# An antibody against a plasmid stabilization system protein

A lysine sits on a loop of the target, a plasmid stabilization system protein from Planctomycetota, where both chains of an antibody Fv reach it. Around it lie arginines, aromatic rings and exposed backbone. What side chains suit such a surface? Every structure and outcome here is a prediction, with no affinity measurement behind it.

The target: MDERPFWFHPDASAEVLVAHDRYGEVTFKLAERFQDELERSRQTITRGPQVWPEYLYGTQRYLLKGFPYFIVYRAVPDRIEIIAVAHERQRPGYWADRTVS

The starting design: VH: DVQLQESGPSLVKPSQTLSLTCSVTGDSLKYEAMSWIRKFPGNRLEYMGYVTYEGSARYNPSLKSRISITRDTSKNQYYLDLNSVTTEDTATYYCANLWLEYWGQGTLVTVSA VL: DIVLTQSPATLSVTPGNSVSLSCRASQSVSRFLHWYQQKSHESPRLLIKFASTLESGIPSRFSGSGSGTDFTLSINSVETEDFGMYFCQQDFDQHWTFGGGTKLEIK

Predicted complex (target, then binder):
Amino acid sequence: MDERPFWFHPDASAEVLVAHDRYGEVTFKLAERFQDELERSRQTITRGPQVWPEYLYGTQRYLLKGFPYFIVYRAVPDRIEIIAVAHERQRPGYWADRTVS
Amino acid sequence: DVQLQESGPSLVKPSQTLSLTCSVTGDSLKYEAMSWIRKFPGNRLEYMGYVTYEGSARYNPSLKSRISITRDTSKNQYYLDLNSVTTEDTATYYCANLWLEYWGQGTLVTVSA
Amino acid sequence: DIVLTQSPATLSVTPGNSVSLSCRASQSVSRFLHWYQQKSHESPRLLIKFASTLESGIPSRFSGSGSGTDFTLSINSVETEDFGMYFCQQDFDQHWTFGGGTKLEIK
């Protein structure tokens, strides 16, 4: 029912591509599993965007299963904004500039 | 063909660390995240956690202070360490891939004085 | 945590009859509900993934249905090899959980 479209910040899209390509250098199957988990996570977020933990700067986060990444997002009335696809070892909040405006 | 085999001690004393190894034969799971699960007396199953291909781990919050899951990619082996065990940790321990499609045969660990 | 409640706890059946096993989630898990069988002295075996998708190599007498909070595993014409424990498992949220199990035994 609530099927608000996802909007990826350009830097979040770049992070997905970098991670996907990095896994693909190991094997195609691993990159495919990463892509499948991102899609599963998107569907899970869409079904109840408010239920996942609050995070920095008015965002929420969702942990990818089987990968050391999480989705940083915020739900606004007309869409779900993907602010970052962050590796868990990156500095917390490095994506803060993406939430301005 | 995939085979997972748990190994380690069958008896551990309270307050000690339970250490188990999962050895995987075959190449189809080499790049997957790998899980540990346990089954208590009375048939209750508990998901314990997983380790990613890169070596990052995520744990059941109830165990987070006592558990470590690691891997040695060159040996295709995965390890479970559970610290400060009590008799309530008596269970059959299984390794499996992340999605629980392939399971080892299980190893019973008894925690007793 | 999402609690999965399986019922009945024990189900006695004569081979050849059909049965249904219930799994109820404390909150919606969408279709992220999976079914496992564990026979005596064996490891769990995946039967059904994503509520209704039959795992490769599993007999077609097994089927799954449901979404959200109410799920059913059905066994059409139970065979003697089917007796054992059946568990549901959810991987919808960040903490994966299993149901308490249903024991299927010969009547």

Numbering runs sequentially along each chain. Binder residues are marked heavy or light, and all others, such as that lysine, K65, belong to the target. In each round, a script makes two swaps in the best design so far.

## The light loops and the heavy CDR2

What does light S30L + D91E do? Light S30 hydrogen-bonds to R47, and light D91 uses its backbone to bond to K65. Computed binding goes down steeply, and the variant cannot be placed reliably on the target. Leucine has no hydroxyl for R47, and glutamate may be too long here, but either swap could be responsible.

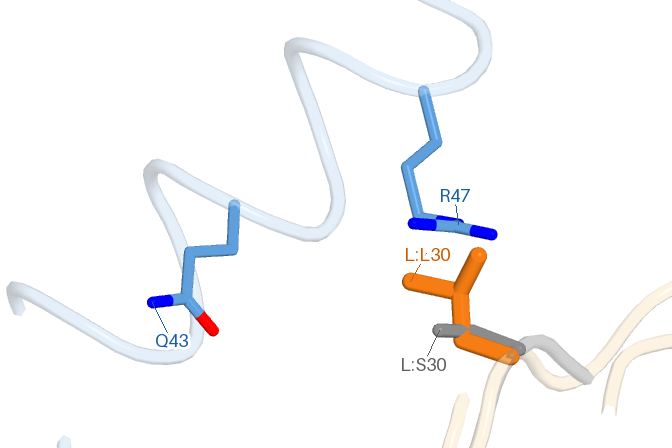
Light S30L near Q43 and R47, overlaid on the earlier pose, with the old side chain gray, the new one orange and target residues blue. Only one of the repeated predictions is pictured each time, with dashes for its possible hydrogen bonds; the description keeps to bonds found in a majority of the models.

Can smaller side chains replace two rings, in heavy Y50S + light F32L? Heavy Y50 lies against G66 and bonds to its backbone, while light F32 rests on R40. The variant ranks far lower, again without a trustworthy pose. Serine is probably too short to reach G66, and leucine offers arginine no aromatic face.

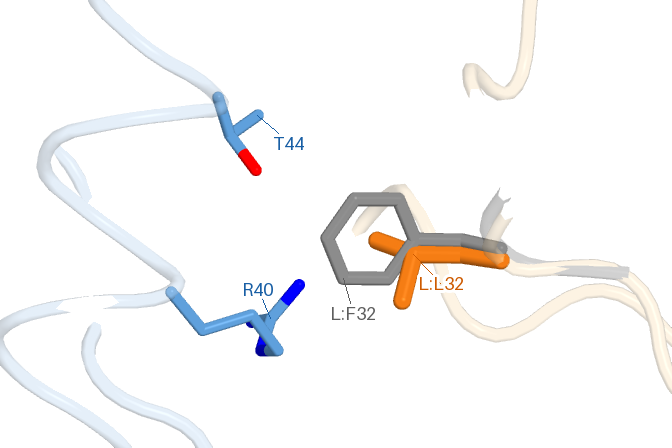
Light F32L, overlaid on the earlier pose, with the target's R40 and T44.

How about histidines, in heavy Y53H + R58H? Heavy Y53 covers the target's V26 and L30. Heavy R58 leans on L63, bonds to the backbone of L64 and F67, and forms a salt bridge with E88. The pair is computed to be very unfavorable, and no dependable complex emerges. Short and mostly neutral, histidine seems unable to do all of arginine's jobs.

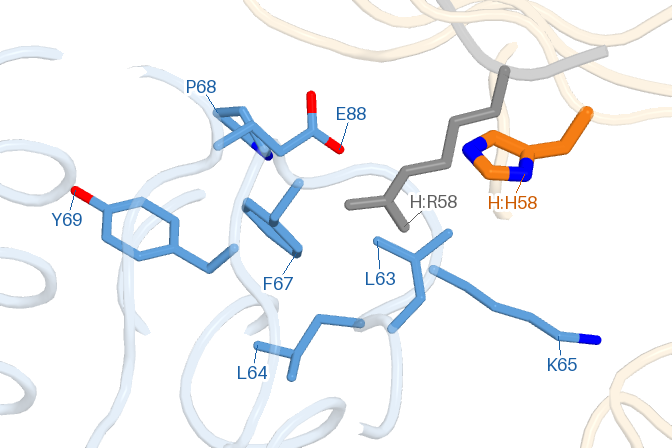
Heavy R58H with the target's L63, L64, K65, F67, P68, Y69 and E88.

What follows from heavy K30L + light F32E? Heavy K30 has no lasting contact, and light F32 still rests on R40. Computed binding goes up sharply, making this the best design so far. Light E32 stays against R40, forms salt bridges with both R40 and K65, and hydrogen-bonds to T44. Elsewhere, heavy E101 gains a salt bridge with R33. An acid between two positive groups is a plausible explanation, although heavy L30, while touching nothing steadily, may also contribute.

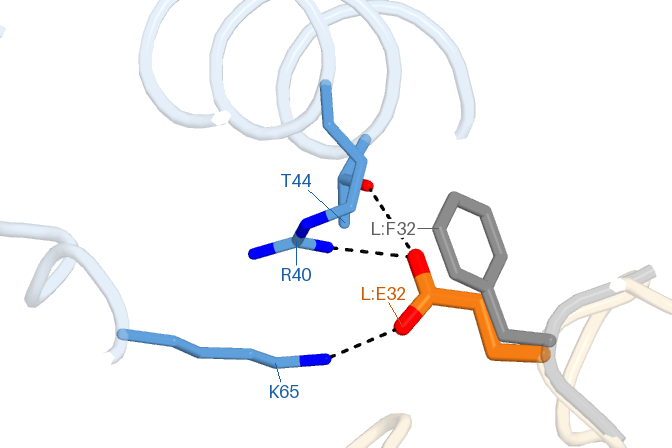
Light F32E with the target's R40, T44 and K65.

With those swaps kept, what comes of heavy E54N + light F92H? Heavy E54 hydrogen-bonds to Y23 and lies against Y23 and P68, and light F92 meets W52. This design ranks much lower. The antibody shifts, leaving heavy N54 on P53 and light H92 just grazing Q50. Heavy A33 leaves G66, and heavy R58 loses its backbone bonds. One or both original residues probably help fix the orientation.

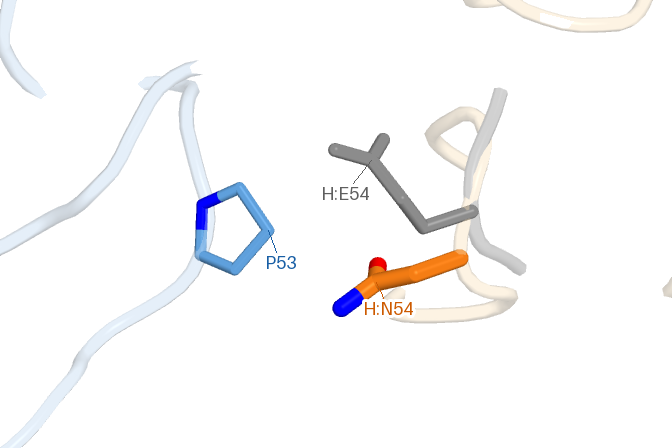
Heavy E54N beside the target's P53, with the old binder overlaid on the new pose.

## The heavy CDR3 and its neighbors

Where does heavy L98Q + E101Y lead? Heavy L98 sits against K65 and G66, and heavy E101 pairs with R33. Computed binding falls a long way. Heavy Q98 bonds to R33 and the K65 backbone, but heavy Y101 finds no steady partner, and light E32 loses T44. New contacts appear at the target's L30, R40 and V51, yet they seem not to repay the lost salt bridge and nonpolar fit.

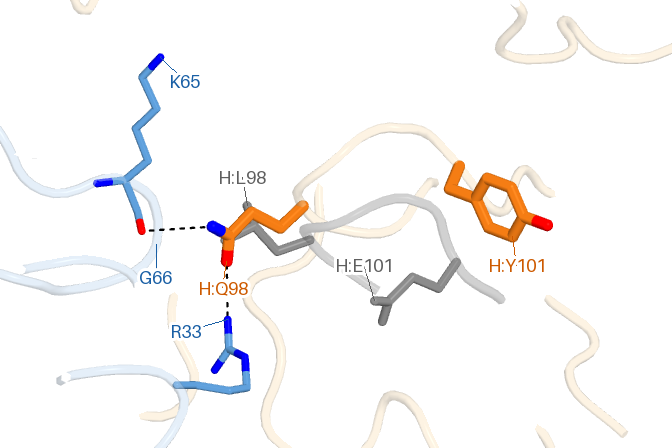
Heavy L98Q + E101Y with the target's R33, K65 and G66.

Does shape or charge matter in heavy L98I + light Q94R? Heavy L98 lies on K65 and G66, and light Q94 on L63. The change is computed to be unfavorable. The antibody adopts another pose, with heavy I98 on V51 and light R94 paired with the target's E54. Either the different branching or the added charge could have unsettled the earlier arrangement.

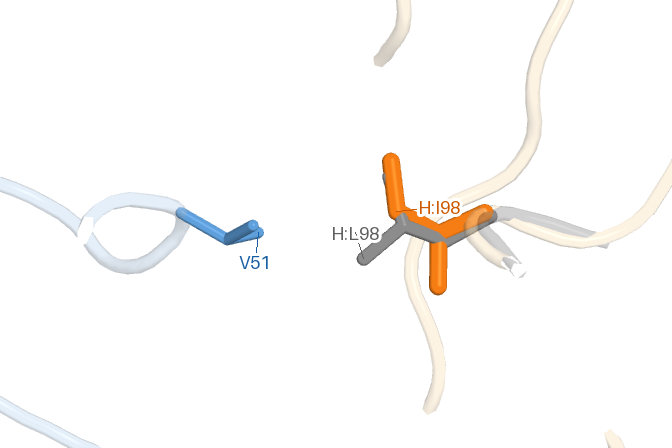
Heavy L98I beside the target's V51, with the old binder overlaid on the new pose.

What happens when two tyrosines go, in heavy Y31P + Y53L? Heavy Y31 contacts V26 and T27, and heavy Y53 covers the target's V26 and L30. The variant ranks higher and becomes the best design so far. Heavy P31 keeps both contacts, heavy L53 only brushes its partners, and heavy L30 now reaches K29, although light E32 loses its bond to T44. The contacts do not clearly explain the gain. Proline may steady the loop, but its effect is not separated from leucine's.

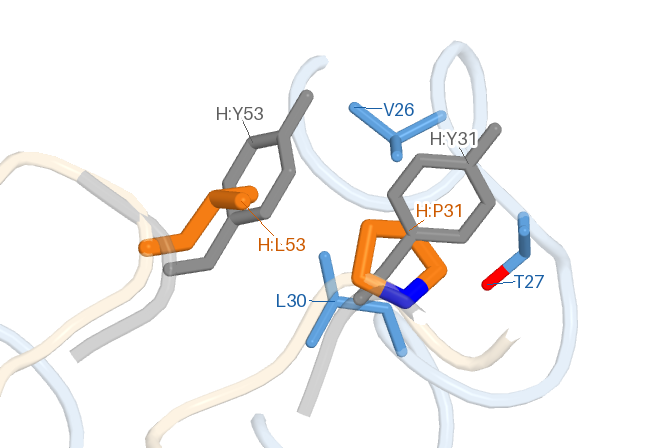
Heavy Y31P + Y53L with the target's V26, T27 and L30.

On that new background, what of heavy R58E + L98F? Heavy R58 engages L63, the L64 backbone and E88, while heavy L98 meets K65 and G66. Computed binding goes down. Heavy E58 retains only L63, and heavy F98 keeps both neighbors. Light F92 gains a backbone bond to K65, but light E32 and light D91 lose their salt bridges to it, and heavy L30 leaves K29. An acid probably sits poorly near E88, and the larger ring may disturb the lysine.

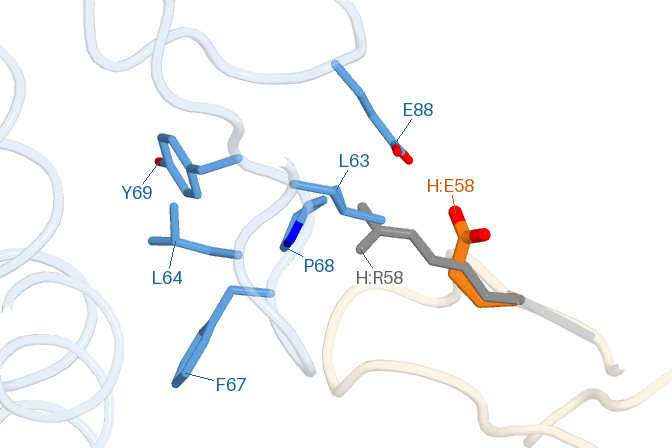
Heavy R58E with the target's L63, L64, F67, P68, Y69 and E88.

## The CDR1 loops and the target's helices

How does heavy L53P + light E32L fare? Heavy L53 lightly touches the target's V26 and L30, and light E32 bridges R40 and K65. The result is computed to be strongly unfavorable. In a different pose, heavy P53 merely skims W52 and light L32 skims R47. Leucine cannot form the salt bridges, and proline may also distort the heavy CDR2.

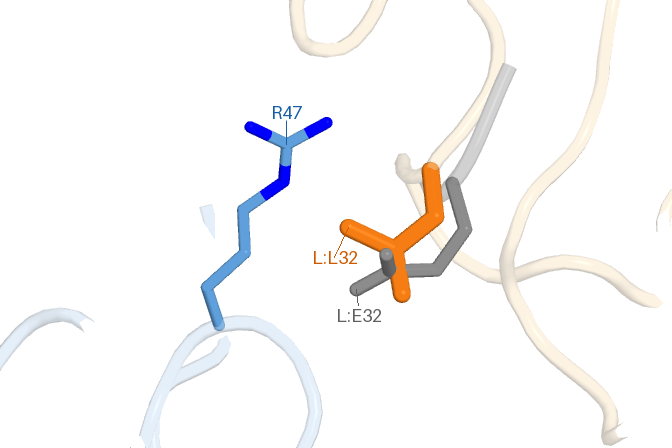
Light E32L beside the target's R47, with the old binder overlaid on the new pose.

Is there room for heavy P31L + R58W? Heavy P31 rests on V26 and T27, and heavy R58 holds L63, L64 and E88. The design ranks lower. Heavy L31 keeps only V26, and heavy W58 makes no lasting contact. Bulk appears to be no substitute for arginine's charge and hydrogen bonds, though losing proline may cost something too.

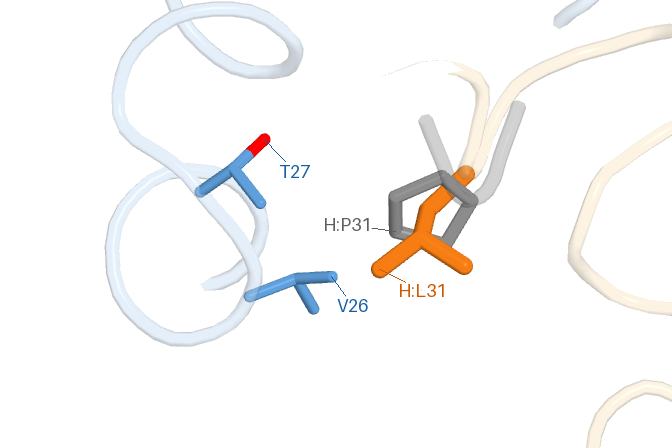
Heavy P31L with the target's V26 and T27.

What if two acids are replaced, in heavy E101L + light E32R? Heavy E101 pairs with R33, and light E32 with R40 and K65. Computed binding drops, and the pose changes. Heavy L101 has no steady partner, while light R32 bonds to the backbone of R47, close to that residue's own positive charge. The lost charge pairing is the likely cause.

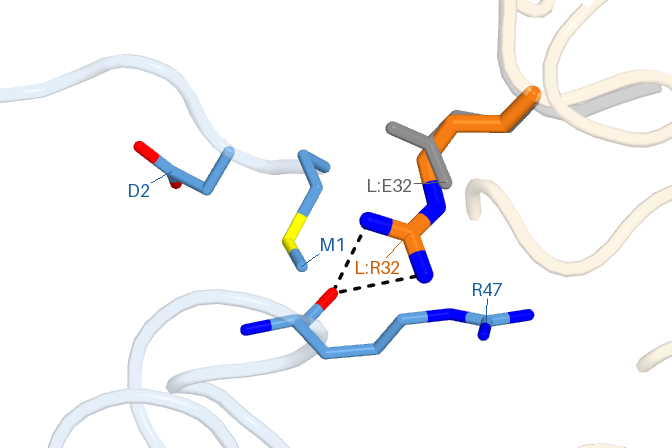
Light E32R with the target's M1, D2 and R47, the old binder overlaid on the new pose.

And heavy W99Q + light E32M? Heavy W99 lies against R33, and light E32 holds its salt bridges to R40 and K65. This variant ranks far lower. Heavy Q99 loses touch with the target, light M32 only brushes R40, T44 and R47, and heavy L30 and heavy P31 lose their contacts. Methionine has reach but no charge, and glutamine lacks a broad ring, so both ends of the interface probably loosen.

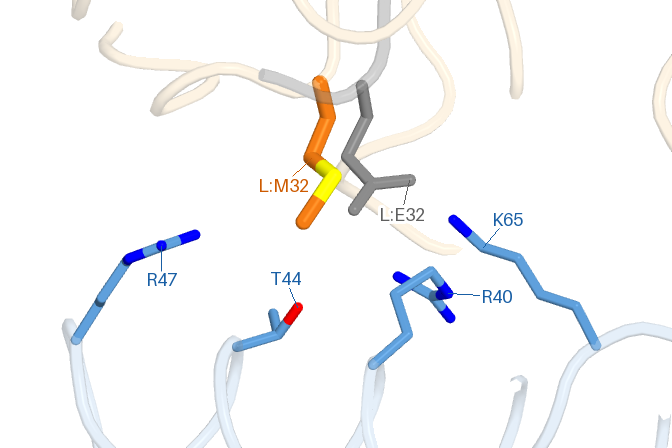
Light E32M with the target's R40, T44, R47 and K65.

What does restoring two starting residues do, in heavy L30K + L53Y? Heavy L30 rests on K29, and heavy L53 grazes the target's V26 and L30. The reversal is computed to be unfavorable. Heavy K30 just reaches T27, though heavy Y53 covers its old partners again, heavy W99 gains E37 and light F50 gains R40. Added contact evidently need not improve the prediction. Lysine may be unwelcome near K29, but the two swaps cannot be separated.

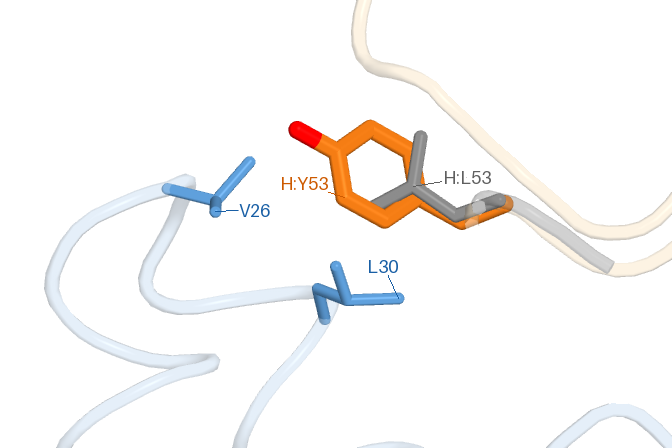
Heavy L53Y with the target's V26 and L30.

What about heavy L30F + E54M? Heavy L30 contacts K29, and heavy E54 bonds to Y23 while lying against P68. Computed binding goes down heavily, with no reliable placement. Methionine cannot replace the carboxylate's hydrogen bond, and the ring may crowd K29, though without a pose both remain guesses.

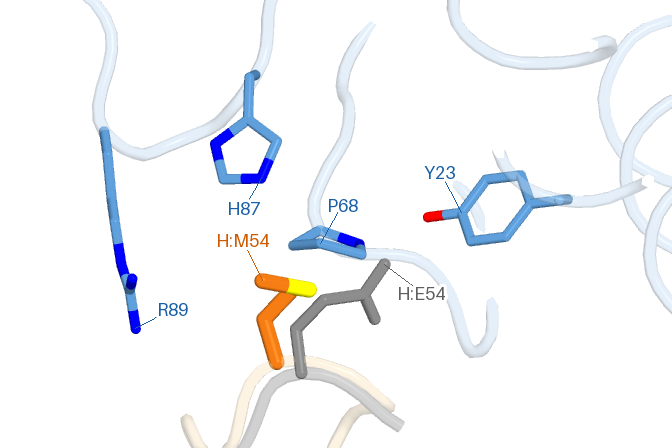
Heavy E54M, overlaid on the earlier pose, with the target's Y23, P68, H87 and R89.

## The whole interface

The best design overall carries heavy K30L + Y31P + Y53L and light F32E. It ranks far higher than the start, and its interface is predicted with confidence.

Its sequence: VH: DVQLQESGPSLVKPSQTLSLTCSVTGDSLLPEAMSWIRKFPGNRLEYMGYVTLEGSARYNPSLKSRISITRDTSKNQYYLDLNSVTTEDTATYYCANLWLEYWGQGTLVTVSA VL: DIVLTQSPATLSVTPGNSVSLSCRASQSVSRELHWYQQKSHESPRLLIKFASTLESGIPSRFSGSGSGTDFTLSINSVETEDFGMYFCQQDFDQHWTFGGGTKLEIK

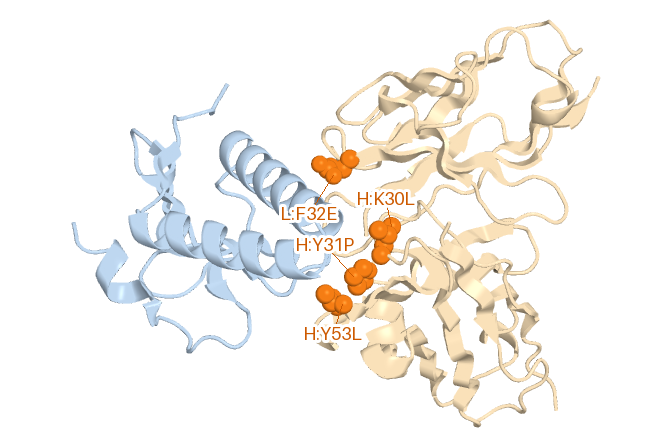
The final complex, with the target pale blue, the binder pale orange and the side chains that differ from the start as orange spheres.

So what does this target want? Because swaps come in pairs, each single-position preference is an inference. The predictions favor acids facing its positive residues: light E32 between R40 and K65, light D91 at K65, and heavy E32 and heavy E101 at R33. They also favor nonpolar cover around those charges, from heavy L98 and light W96 at K65 and heavy W99 at R33.

Along the target's loops, they favor keeping heavy Y50 on G66, heavy E54 between Y23 and P68, heavy R58 spanning L64 and E88, and light F92 on W52. Facing the stretch from V26 to the target's L30, the preferred set is nonpolar and without rings as large as tyrosine's: heavy L30, heavy P31 and heavy L53.

The predictions argue against neutralizing or reversing light E32, replacing heavy E54, heavy R58 or heavy L98, and giving up a salt bridge for bulk.